Mutating a minibinder against a Pelagicoccus DUF2383 protein

The target is a DUF2383 domain-containing protein from unclassified Pelagicoccus.

Target sequence: MNTINPQKELASQLETLVSHVNDSIKGFEKAAEKSSKTPDVDSHQFLAMKSARENHAIALNSRLQCIGEDWKSDGSIKGAAHRALISVKDLFTDSNSSEAICEEALRGESKLLEYVDETLSKLDAIDPETRKAIADLKGDIVNNRAELKRACGK

Starting binder sequence: SEEERIAARGHEAMSLAYLKTGDYAAAARELIELMEYVPEEDKPLFADDTDEYVRLLRERAAQ

Modelled complex:
């Protein structure tokens, strides 16, 4: 008889979500770097989004530790591969317009929102503190998407 | 694994560092190493772009 351990499932899903959150932090750092090289883009918005996301990562990692898991500070291998290719692409393209930077950030936030909703759909029961941490993250993503949509002129 | 994620992050960081210093051959080597860590089922997502950018980096290094 196979028994699914709810705490192991929560830990697995939460670790995966945190790796995607860590990827988004690196994404905002990249966007801020590109913005500092683009005359019409304010990099402070991306640094603010990065800082807020770091606080959400801390909250989620605190939940991991409460259930006996190690602090997770790294992103995914797939995220590292994506970022490396983007860095090379930037060398060979001149398309770092404010719209391009904004659209990439919006795409990243939209993808993370999908991961958050998937995580919530896979968990039958979540303790109130972990549910609040995930809900707070979702609120930040939704707010960022709205802000980025205005910035993209869309 | 954690060790593989750390190694991939290291290759990502080194690739960026070589790009910034203009050592495009070394950047290409780091990109190749990074892609070896991508799980087999995900490698097709990156293969064409990796081949193209490695070629472009090597061409630029020869300039």

All structures and effects here come from computing and comparing predicted interfaces, not from measurement.

Problem. The starting binder is our reference, the design to beat. What does S15N, in its first helix, do?

Solution. Predicted affinity is about the same. S15 has no steady partner, and asparagine only grazes target A84, S87 and V88, apparently too lightly to matter. The reference stays.

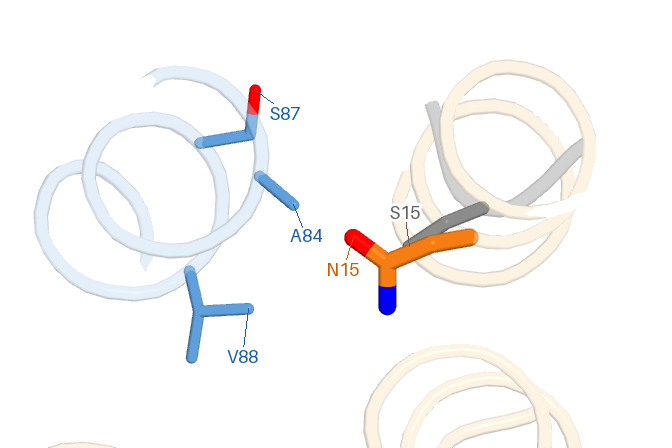
S15N near target A84, S87 and V88, with the old side chain gray, the new one orange and target residues blue. Each close-up shows one of several predicted models, with close polar atoms joined by dashes; the text follows the consensus of the predictions, so the two can differ.

Problem. What about a larger ring in the binder's third helix, Y53W?

Solution. The calculation is indifferent. Tyrosine rests against target V88 and K89. Tryptophan keeps both and also reaches F92, so an added contact need not be a gain.

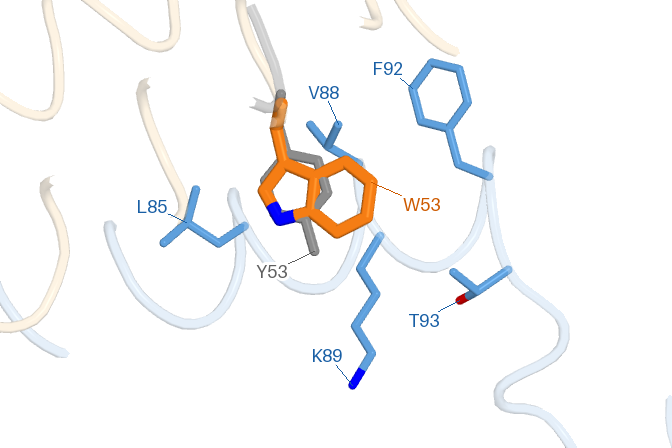
Y53W with target L85, V88, K89, F92 and T93.

Problem. Suppose that ring gives way to a short acid, Y53D. What follows?

Solution. Predicted affinity hardly moves. Aspartate keeps target V88 and trades K89 for L85, while binder R60 loses contact with target L91. The ring seems dispensable.

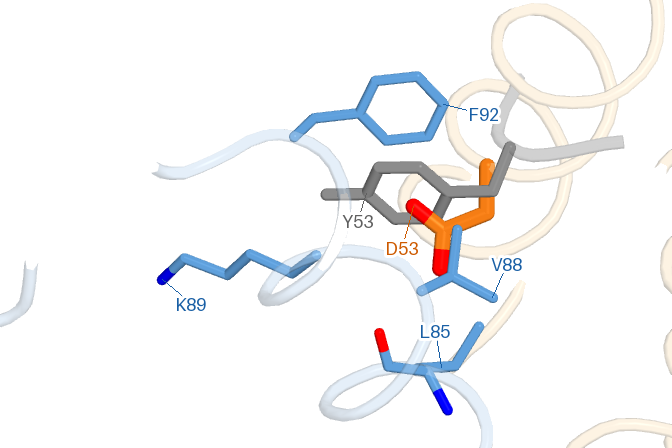
Y53D beside target L85, V88, K89 and F92.

Problem. And if only the hydroxyl goes, with Y53F?

Solution. This mutation is computed to be neutral. Phenylalanine retains target V88 and K89 and adds L85. The hydroxyl appears to contribute little, and the reference keeps Y53.

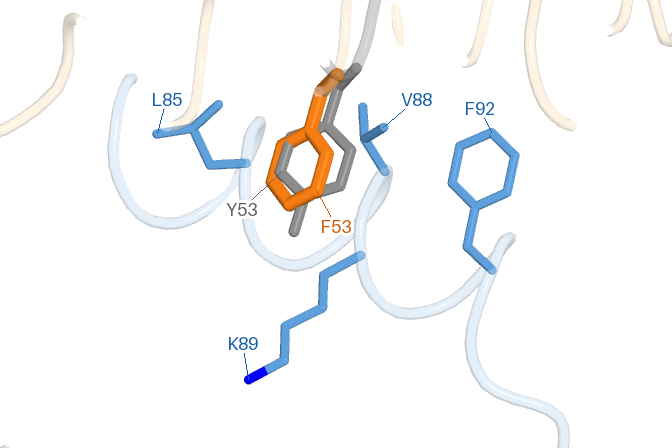
Y53F among target L85, V88, K89 and F92.

Problem. How does L56R, one turn along the third helix, fare?

Solution. It is expected neither to help nor to hurt, and is set aside. Arginine lies against target F92 as leucine does, plausibly using its hydrocarbon stem. Binder Y53 also gains contact with that ring.

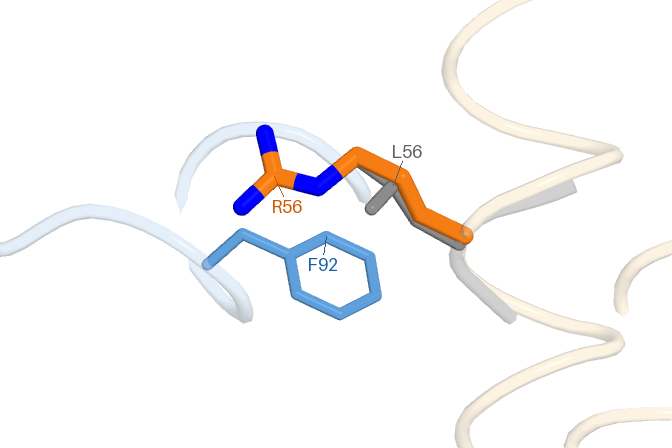
L56R next to target F92.

Problem. D42E lengthens an acid early in the third helix. What would you expect?

Solution. Predicted affinity is essentially unchanged, so D42 stays. Aspartate touches target K78, and glutamate adds a salt bridge to it. The contacts do not explain why this brings no gain.

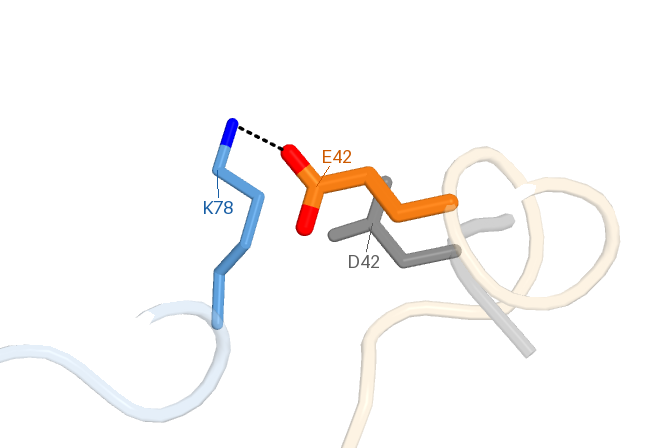
D42E with target K78.

Problem. What happens when L45E puts an acid on the next turn?

Solution. Predicted affinity increases. Leucine only brushes target K78, whereas glutamate forms a salt bridge with it. The likely benefit is that a nearly idle hydrophobic side chain becomes a partner for a positive charge. This mutant becomes the reference.

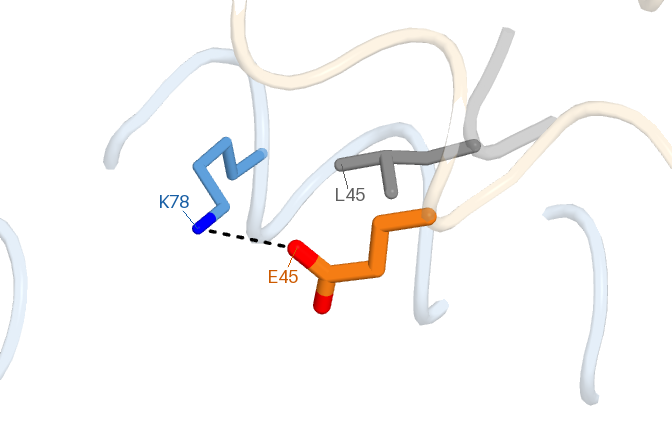
L45E beside target K78.

Problem. With binder E45 in place, what does D42L do?

Solution. Predicted affinity decreases, and the mutation is dropped. In the current reference, binder D42 also makes a salt bridge with target K78. Leucine preserves the contact but cannot pair with the charge, which suggests that this lysine is better served by two acids.

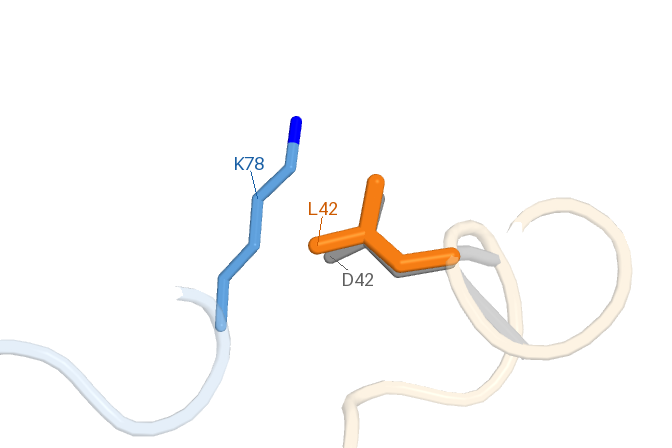
D42L next to target K78.

Problem. Return to binder position 53. How does the longer acid, Y53E, compare?

Solution. The calculation finds little difference. Like aspartate, glutamate contacts target L85 and V88 in place of V88 and K89. Elsewhere, binder R9 stops packing against target D74. Y53 remains.

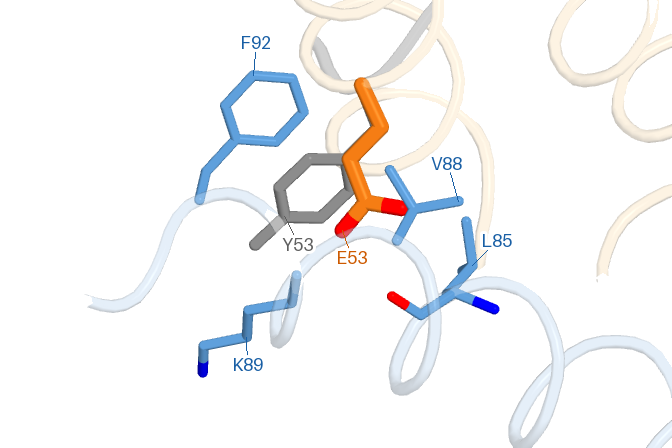
Y53E with target L85, V88, K89 and F92.

Problem. R9K exchanges one positive residue for another in the first helix. Does it matter?

Solution. Predicted affinity holds level, and so the reference stands. Arginine both leans on target D74 and forms a salt bridge with it. Lysine keeps only the bridge, while binder R5 loses its own bridge to that aspartate. These details seem to carry little weight.

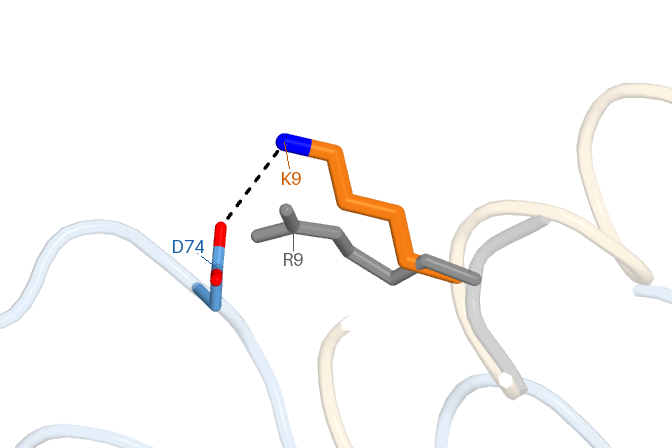
R9K near target D74.

Problem. What comes of E12M, a nonpolar replacement for an acid in the same helix?

Solution. The mutation is computed to be unfavorable. E12 sits against target A80 and R83 and pairs with the arginine's charge, while methionine keeps only A80. Losing R83 is the probable cost, although packing also lapses between binder R9 and target D74, and between binder D49 and target L85. We keep E12.

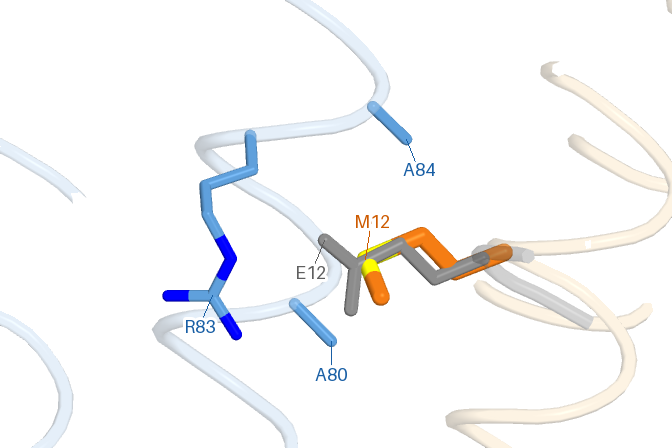
E12M with target A80, R83 and A84.

Problem. What if E4D shortens an acid near the binder's N terminus?

Solution. No appreciable change is predicted, and E4 stays. Either side chain merely skims target I77, so there is presumably little to gain or lose.

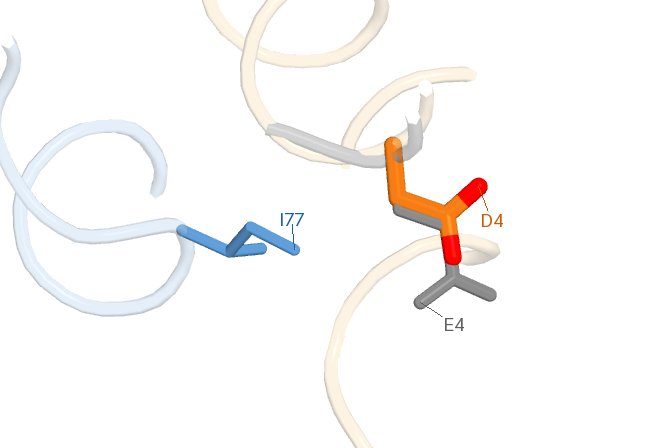
E4D near target I77.

Problem. R9F replaces a charge in the first helix with an aromatic ring. Which way does that go?

Solution. Predicted affinity is higher. The salt bridge to target D74 disappears, but phenylalanine lies across the target loop at D74, G75 and S76 and reaches helical A80. Such small residues leave room for a flat ring, and the broader fit seems to outweigh losing both the bridge and the contact of binder Y37 with target I77. The reference is now R9F+L45E.

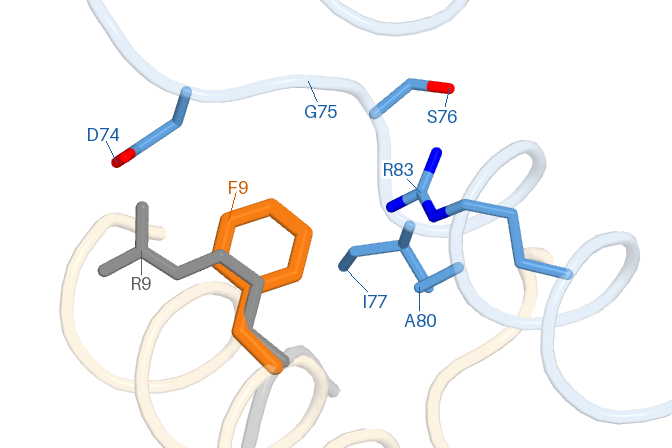
R9F with target D74, G75, S76, I77, A80 and R83.

Problem. Now put a small amide there, F9N. What is your guess?

Solution. The calculation favors it. Asparagine gives up packing on target D74, S76 and A80, stays against G75, and hydrogen bonds to both the G75 backbone and R83. An amide can donate and accept hydrogen bonds, which probably suits this polar spot better than a ring does.

Shifts elsewhere may contribute. Binder E2 gains packing and a salt bridge with target K72, and binder E12 reaches target A84, though binder R5 loses its bridge to target D74. The reference becomes R9N+L45E.

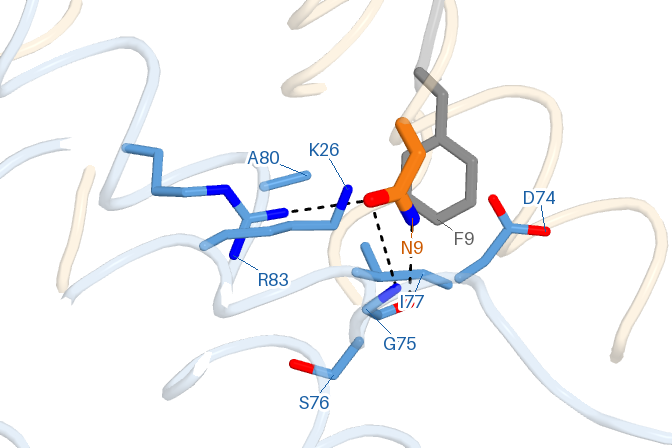
F9N with target K26, D74, G75, S76, I77, A80 and R83.

Problem. What does a charge reversal at the start of the first helix, E2K, bring?

Solution. It is expected to hurt. Glutamate packs and forms a salt bridge with target K72, while lying near the like charge of target D70. Lysine inverts this, bridging to D70 and facing the positive K72 without packing on it. The K72 pairing appears more valuable, and E2 is retained.

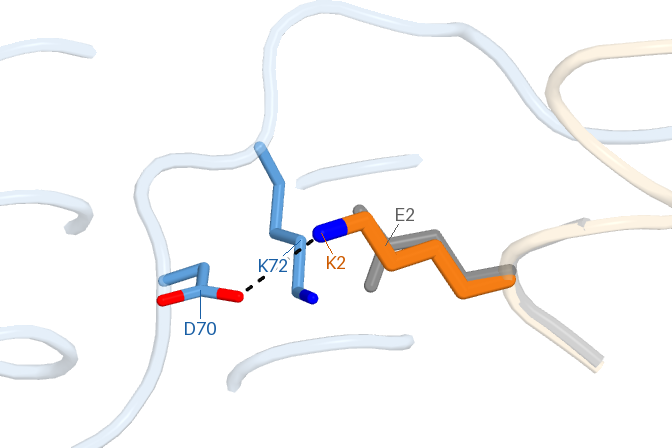
E2K beside target D70 and K72.

Problem. How does an acid compare with the amide at binder position 9, in N9E?

Solution. Predicted affinity is lower, so N9 stays. The hydrogen bonds to target G75 and R83 vanish, leaving glancing contacts with those residues, D74 and A80. A carboxylate cannot donate a hydrogen bond and may be unwelcome near the acidic D74. Binder E2 also comes close to that aspartate and stops packing on target K72, and binder Y53 loses target L85.

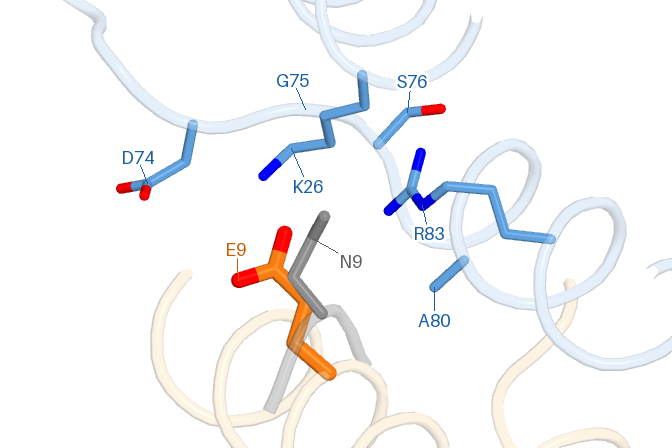
N9E with target K26, D74, G75, S76, A80 and R83.

The best design overall is R9N+L45E. Its predicted affinity is far higher than that of the starting binder, and its interface is modelled with confidence.

Final binder sequence: SEEERIAANGHEAMSLAYLKTGDYAAAARELIELMEYVPEEDKPEFADDTDEYVRLLRERAAQ

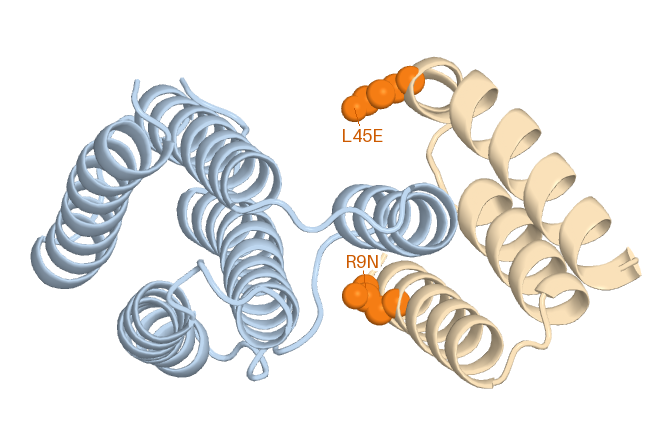
The whole final complex, with the target pale blue, the binder pale orange and the side chains of R9N+L45E as orange spheres.

What, then, does this target want? In the models, a largely hydrophobic stretch of the target, I77, A80, A81, L85, V88, L91 and F92, is covered by binder A8, L19, Y24, L31, L34, M35, F46 and L57. These binder positions are never mutated, so their importance is inferred from contacts alone. Binder position 53 accepts rings and acids alike, and the mutations tried at 4, 15 and 56 make little predicted difference.

Around that stretch, the predictions favor well-matched polar side chains: acids at binder 42 and 45 for target K78, glutamate at binder 12 for target R83, and glutamate at binder 2 for target K72. At binder 9 they favor side chains that engage target G75, with hydrogen-bonding asparagine ahead of phenylalanine, and phenylalanine ahead of the positive residues. They disfavor leucine at binder 42 or 45, methionine at 12, lysine at 2, and glutamate in place of asparagine at 9.